# Designing a nanobody against Legionella VirK

The target is the VirK protein of Legionella, or possibly one domain of it.

Target sequence: MKKSIAFCMFVALNVQAAPLASYEQIVEAVHNGLGIRYVVDWDLCKTSVPEIPPEFSSSYTPDNVIISKKGMLASRGMTYTHEIRQAPGLGPVNQAYVYMLDNNNVLKVINRFLDPVTNIEKMKAVEATCVLGEGVKVFSIA

Starting nanobody: QVQLQESGGGLVQPGGSLRLSCAASGTSFEDYFMGWYRQAPGKERELVASIFIDGGTFYAESVEGRFTISRDNVKNTLYLQMNSLKPEDTAMYYCRDFLDDSWGQGTQVTVSS

This is the structural model for those sequences.
């Protein structure tokens, strides 16, 4: 008495998101309805304030992505915070940031630090330039 | 690279109005992230207004409700309409293209009391 059970081997596929390698791949992902996530290693970028220790990585997942006819993929956001690693003790800010990736695979990031009431800049804007695959990786998000 | 030329500055009485223009040459203005800055003597350059690629605008509180940024992509021109001008608005005004990090030469606005 042996039941013939078709043994269905459940193979768990490890789906690993690879970083997108170019502006063109990123644009294609967005046109296919995917989100994107930036992962930036600030040590590997050129910055406008080299005295601020860029000893960290950060990520940014934009709510909206704009693709221009001239080959720029752009997003902006704003977040309220009391804590800026680059400027401890600055107090509360609205951190306004813009990410602009061009069709030469160069990301420009502009971070502005605004008083939440007056909109006056509380410190000089921090600007960074990162090369895709060197200082910045971009992943698609389903 | 975009080349930028400001115009429309001048001398005006308090309460008056001016419209600044920033003409882009060499390339189309389309899909640009642009802004207006000002610098008074002895002060650092400060952002006054910006317009993002999607048309979203930002204004410094000191000018909100009085100044309006706009652009005309057909004419490749950025505008700053300045109403209810005050002596503290006296400054050199610059336009900036954020992507190219390009600046114009500036146009002087003087509000005399």
């Amino acid at each position: 008495m042996k039941k013939s059970i078709a043994f269905c081997m459940f193979v768990a596929l490890n789906v690993q998101a690879a970083p997108l390698a170019s502006y063109e791949q990123i644009v294609e992902a967005v046109h296919n309805g995917l989100g994107i996530r930036y992962v930036v290693d600030w040590d590997l970028c050129k910055t406008s304030v080299p005295e601020i220790p860029p000893e960290f990585s950060s990520s940014y997942t934009p709510d909206n992505v704009i693709i221009s006819k001239k080959g720029m993929l752009a997003s902006r956001g704003m977040t309220y915070t009391h804590e800026i690693r680059q400027a401890p003790g600055l107090g509360p800010v609205n951190q306004a940031y813009v990410y602009m990736l061009d069709n030469n695979n160069v990301l420009k990031v502009i971070n502005r630090f605004l008083d939440p009431v007056t909109n006056i800049e509380k410190m000089k804007a921090v600007e960074a330039t990162c090369v895709l695959g060197e200082g910045v990786k971009v992943f698609s998000i389903a | 690279q975009v080349q930028l030329q400001e115009s429309g500055g001048g001398l005006v009485q308090p309460g008056g109005s001016l419209r600044l223009s920033c003409a882009a040459s060499g390339t189309s203005f389309e899909d640009y992230f642009m802004g207006w800055y000002r610098q008074a003597p002895g002060k650092e350059r400060e952002l006054v207004a910006s317009i993002f690629i999607d048309g979203g605008t930002f204004y410094a509180e000191s000018v909100e409700g009085r100044f309006t940024i706009s652009r005309d992509n057909v004419k490749n021109t950025l505008y700053l309409q300045m109403n209810s001008l005050k002596p503290e608005d006296t400054a050199m005004y610059y336009c900036r293209d954020f992507l190219d990090d390009s600046w114009g030469q500036g146009t002087q606005v003087t509000v005399s009391s």

The site is a stretch of VirK strands and nearby loops, where hydrophobic I66, M72, V98, M100, I110 and L114 lie among positively charged K69, K70, R76, K108 and R112. Numbering runs sequentially along each chain, without an antibody scheme. Every structure and outcome here is a computer's prediction, and none has been measured.

## D31S/F58D

The starting nanobody is our first incumbent, the design to beat. Its D31, in CDR1, rests against target S68, and its F58, in CDR2, against R112 and L114. Is predicted binding stronger or weaker with D31S/F58D?

Weaker, so the incumbent stays. The model cannot place this design reliably, which leaves no contacts to tell us which mutation matters.

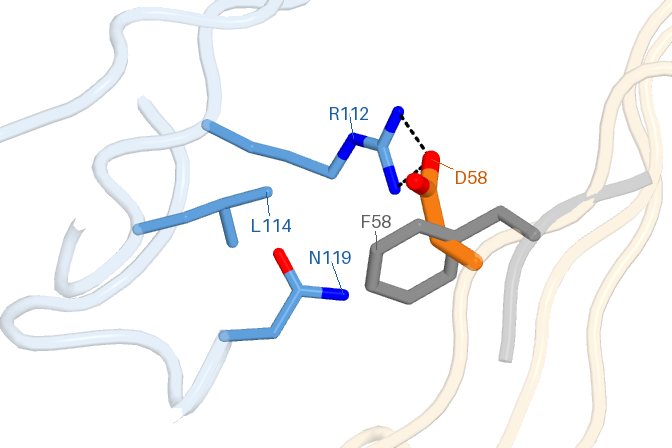
F58D near target R112, L114 and N119, with the old side chain gray, the new one orange and target residues blue. Throughout, dashed lines are the polar contacts of just the one model drawn; the description keeps to bonds found in a majority of the models.

## F98Y/L99Y

In CDR3, F98 touches target I110 and makes a backbone hydrogen bond to K108, while L99 touches target M72. Is F98Y/L99Y expected to hold on as well?

Yes, and even better, so it becomes the incumbent. Y98 meets target M100 and I110 and hydrogen-bonds to R112. Y99 spans target M72 and D102 and takes over the backbone bond to K108. Binder R96 also no longer sits near that like-charged lysine. Broader packing and less repulsion may both contribute.

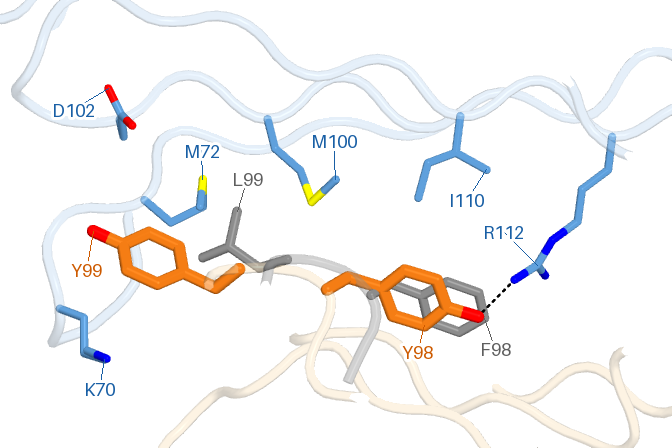
F98Y/L99Y among target K70, M72, M100, D102, I110 and R112.

## F52N/G56D

In CDR2, F52 lies against target I66, R76 and V98, while G56 grazes R76. True or false: F52N/G56D costs some predicted binding.

True, and we keep the incumbent. The nanobody docks differently, with N52 on target E127 and D56 skimming T47 and S48. Perhaps the original orientation needs the ring as a hydrophobic anchor, though the two mutations cannot be separated.

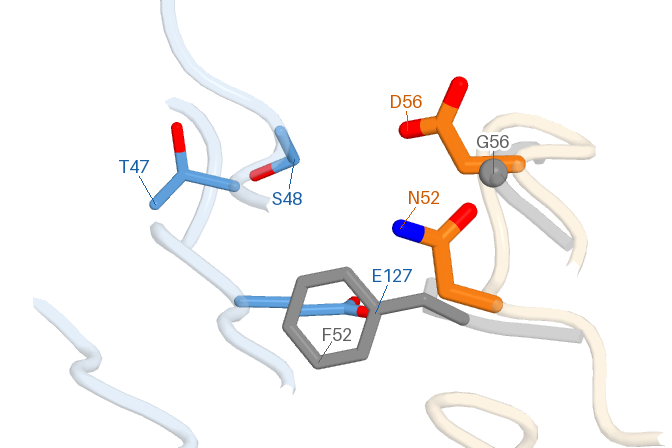
F52N/G56D near target T47, S48 and E127, with the old binder laid onto the new pose.

## Y59Q/D101I

Y59, in CDR2, has no lasting contact with VirK, and D101, in CDR3, only brushes target K108. Does Y59Q/D101I raise computed binding?

It lowers it sharply, and the pair is dropped. No dependable pose emerges, and the sparse earlier contacts do not explain the loss.

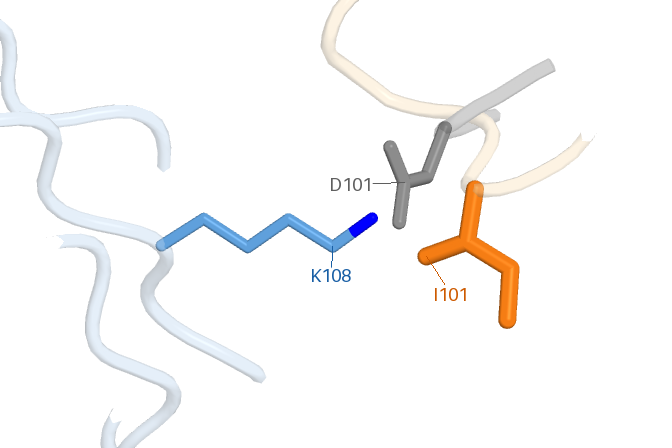
D101I beside target K108, with the variant laid onto the earlier design's pose.

## F58D

The incumbent's F58 leans on target L114. Could you tell me whether F58D alone is likely to hurt the interaction?

It is actually predicted to help, and it is kept. D58 forms a salt bridge with target R76, which apparently repays the lost packing. This casts suspicion on D31S in the earlier pair, although CDR3 has also changed since then.

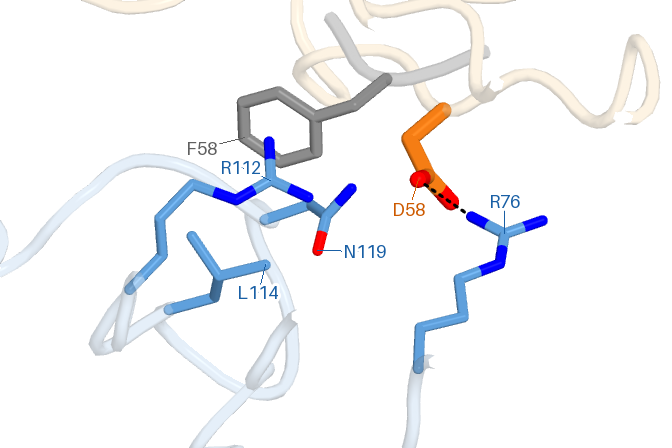
F58D with target R76, R112, L114 and N119.

## D54S/Y99F

D54, in CDR2, touches target I66 and pairs with the charge of R76. Binder Y99 rests on target M72 and D102, hydrogen-bonding to D102 and, through the backbone, to K108. Which word fits the modelled binding of D54S/Y99F, stronger or weaker?

Much weaker, with no trustworthy pose, so the incumbent stands. Serine lacks the charge and phenylalanine the hydroxyl, and either loss could be responsible.

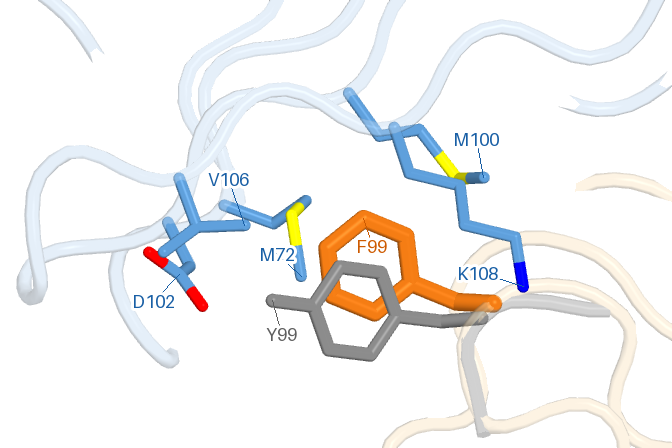
Y99F near target M72, M100, D102, V106 and K108, with the variant laid onto the earlier design's pose.

## E30D/Y99L

E30, in CDR1, now just reaches target K69, while Y99 retains its contacts with target M72, D102 and K108. Does E30D/Y99L still hold on as well?

No, its predicted grip is weaker, and it is set aside. D30 grazes target K70, and L99 keeps only M72. Binder D101 gains a salt bridge to target K108, but binder R96 again approaches that positive charge. The lost tyrosine bonds plausibly contribute, though E30D may too.

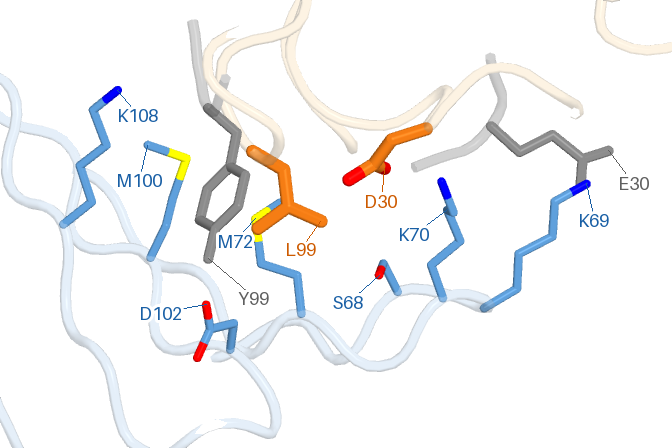
E30D/Y99L with target S68, K69, K70, M72, M100, D102 and K108.

## Y98I/Y99K

Binder Y98 sits against target I110, and Y99 still engages M72, D102 and K108. True or false: Y98I/Y99K gives up binding.

True, the predicted loss is large, and the incumbent remains. The model settles on no clear pose. Both rings are gone, and a lysine near target K108 may add repulsion.

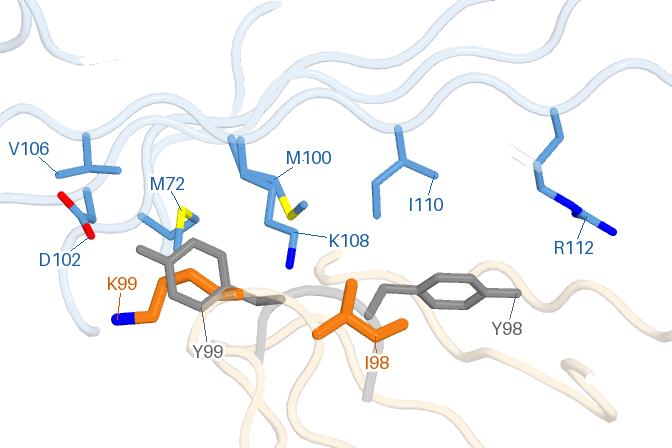
Y98I/Y99K among target M72, M100, D102, V106, K108, I110 and R112.

## S28Q/D58L

S28, in CDR1, lightly touches target K70, and D58 has its salt bridge to target R76. Would you say S28Q/D58L raises binding?

It does in the prediction, and both mutations carry forward. Q28 still only brushes K70, while L58 nestles against target L114 and N119, and binder F33 gains contact with I110 and R112. This packing may outweigh the salt bridge, although leucine is not tested alone.

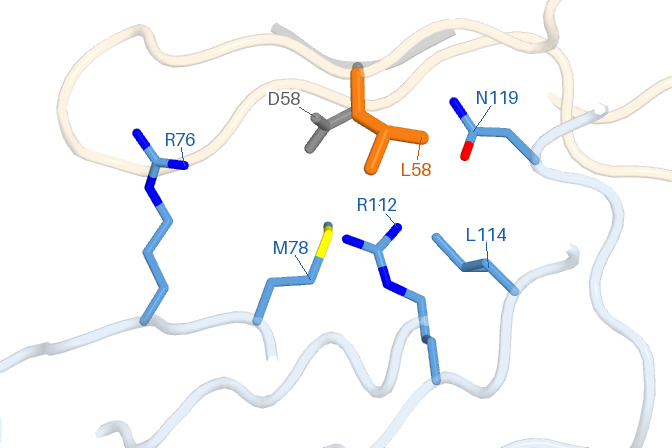
D58L with target R76, M78, R112, L114 and N119.

## Y32I

Y32, in CDR1, hydrogen-bonds to target K70. Do you think Y32I is likely to hurt the interaction?

No, computed binding improves, giving a new incumbent. I32 lies against target M72 and M100, whose flexible, nonpolar side chains probably suit a branched hydrocarbon. Binder E30 gains hydrogen bonds to target S68 and the K69 backbone, and binder I53 replaces F52 against target I66.

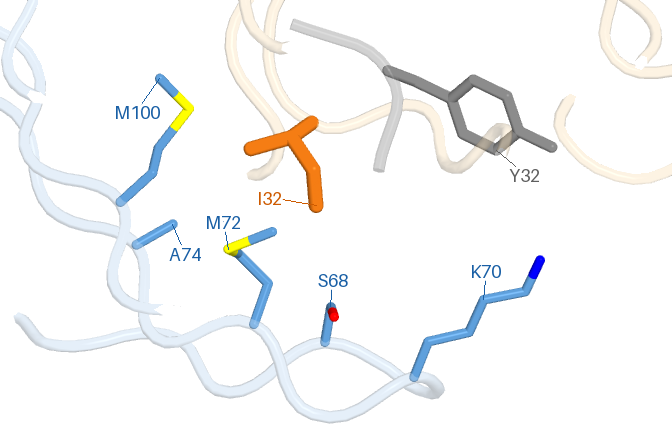
Y32I near target S68, K70, M72, A74 and M100.

## S50V/Y98H

S50, in CDR2, and Y98 both hydrogen-bond to target R112, and Y98 also touches I110. Stronger or weaker: what do you pick for S50V/Y98H?

Far weaker, the model predicts, so neither mutation stays. V50 merely rests against R112, while H98 keeps I110 and makes a backbone bond to target K108. Framework Y37 loses its hydrogen bond to target E121. Depriving the arginine of both hydroxyl partners is a likely cause.

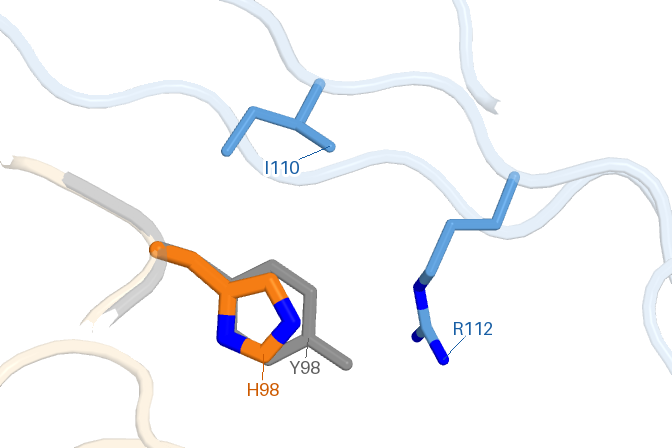
Y98H beside target I110 and R112.

## F33W/F52D

F33, in CDR1, contacts target V98, I110 and R112, while F52 covers target A74, S75, R76 and V98. True or false: F33W/F52D sacrifices predicted binding.

True, a great deal, and the incumbent holds. W33 adds target M100, but binder I32 loses it, and D52 scarcely reaches R76. Binder F29 and L47 also let go of target K70 and E121, respectively. As with asparagine, a small polar residue at 52 probably cannot replace the ring, and tryptophan may crowd its neighbor.

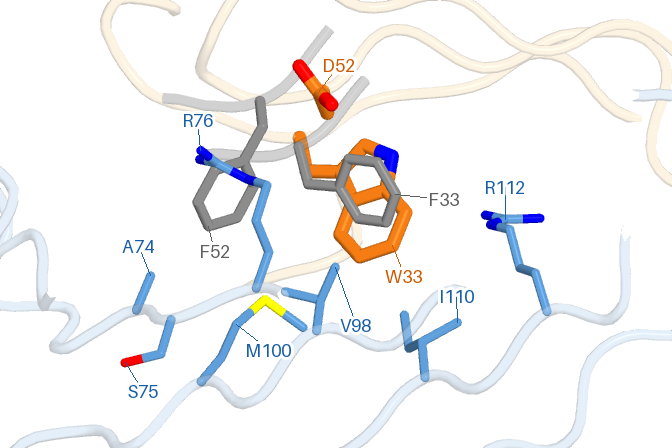
F33W/F52D with target A74, S75, R76, V98, M100, I110 and R112.

## F33Y/S50G

Binder F33 again starts against target V98, I110 and R112, with S50 bonded to that arginine. Does F33Y/S50G increase binding?

No, modelled binding falls steeply, and the design is discarded. Y33 keeps V98 and I110 and hydrogen-bonds to R112, but G50 makes no steady contact. Binder Y37 switches from target E121 to R112, L58 leaves target N119, and E30 loses its bond to the target K69 backbone. The new bonds apparently cannot make up for those lost.

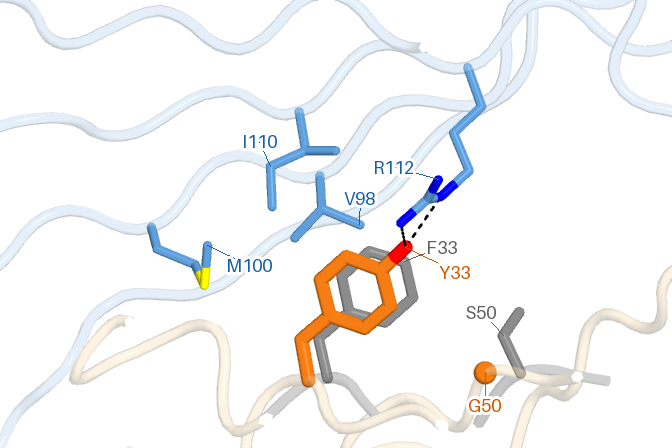
F33Y/S50G near target V98, M100, I110 and R112.

## G56E/R96K

Binder G56 hardly meets target R76, while R96, in CDR3, forms a salt bridge with target E127. Can you tell me whether G56E/R96K is likely to do harm?

It is predicted to help instead, and becomes the incumbent. E56 lies along R76 and forms a salt bridge with it, while K96 has no stable target partner. The new bridge may be worth more than the old, but neither mutation is isolated.

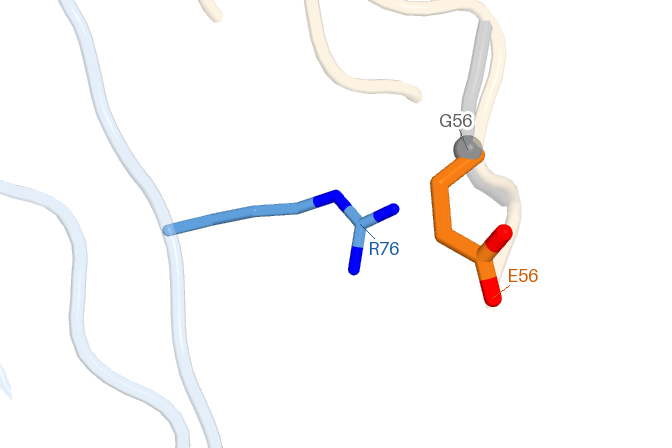
G56E beside target R76.

## D54G

Binder D54 touches target I66 and R76 and, like E56, pairs with the arginine's charge. Is binding stronger or weaker with D54G?

Weaker by prediction, so aspartate stays. G54 retains only a glancing contact with I66, suggesting that E56 cannot cover for the lost charge and packing.

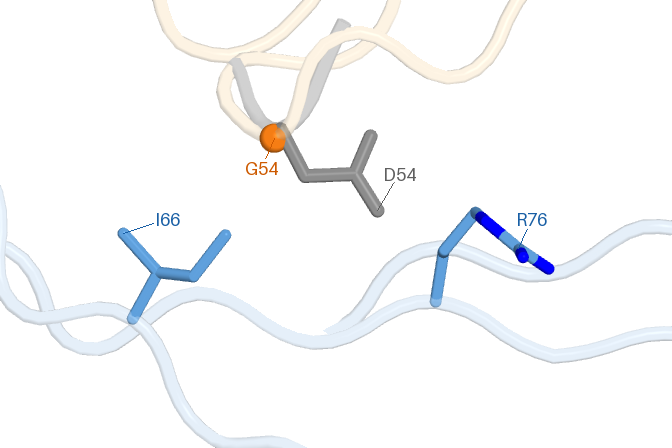
D54G beside target I66 and R76.

## The final design and what VirK wants

The best design carries S28Q/Y32I/G56E/F58L/R96K/F98Y/L99Y. It is predicted to bind far better than the start, with a confidently modelled interface.

Final sequence: QVQLQESGGGLVQPGGSLRLSCAASGTQFEDIFMGWYRQAPGKERELVASIFIDGETLYAESVEGRFTISRDNVKNTLYLQMNSLKPEDTAMYYCKDYYDDSWGQGTQVTVSS

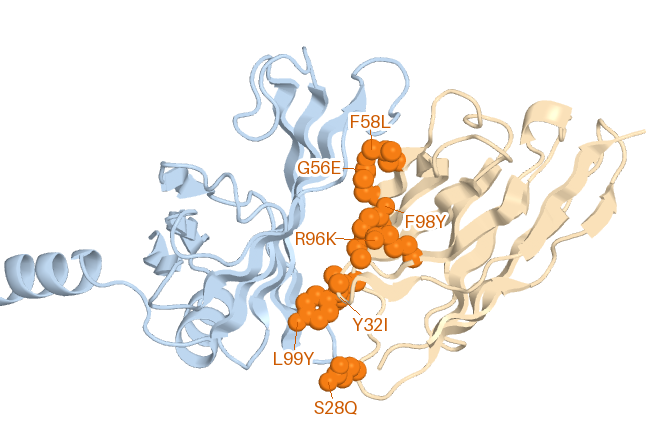
The final complex, with VirK pale blue, the nanobody pale orange and side chains that differ from the start as orange spheres.

The predictions favor hydrophobic cover for VirK's strands: binder I32 on M72 and M100, F33 and F52 around V98, and L58 on L114, although aspartate also serves at 58.

Around that core, they favor well-placed polar partners. Acidic binder residues at 54 and 56 meet target R76, hydroxyls at 50 and 98 meet R112, and tyrosine at 99 both covers M72 and bonds to D102. Binder E30 holds target S68 through K70, while framework Y37 holds E121.

They disfavor small polar residues at binder position 52, removing the acid at 54, and replacing S50, Y98 or Y99. Enlarging F33 and making Y59Q/D101I also warrant caution. Apart from D54G, these warnings come from paired mutations, so individual blame remains uncertain.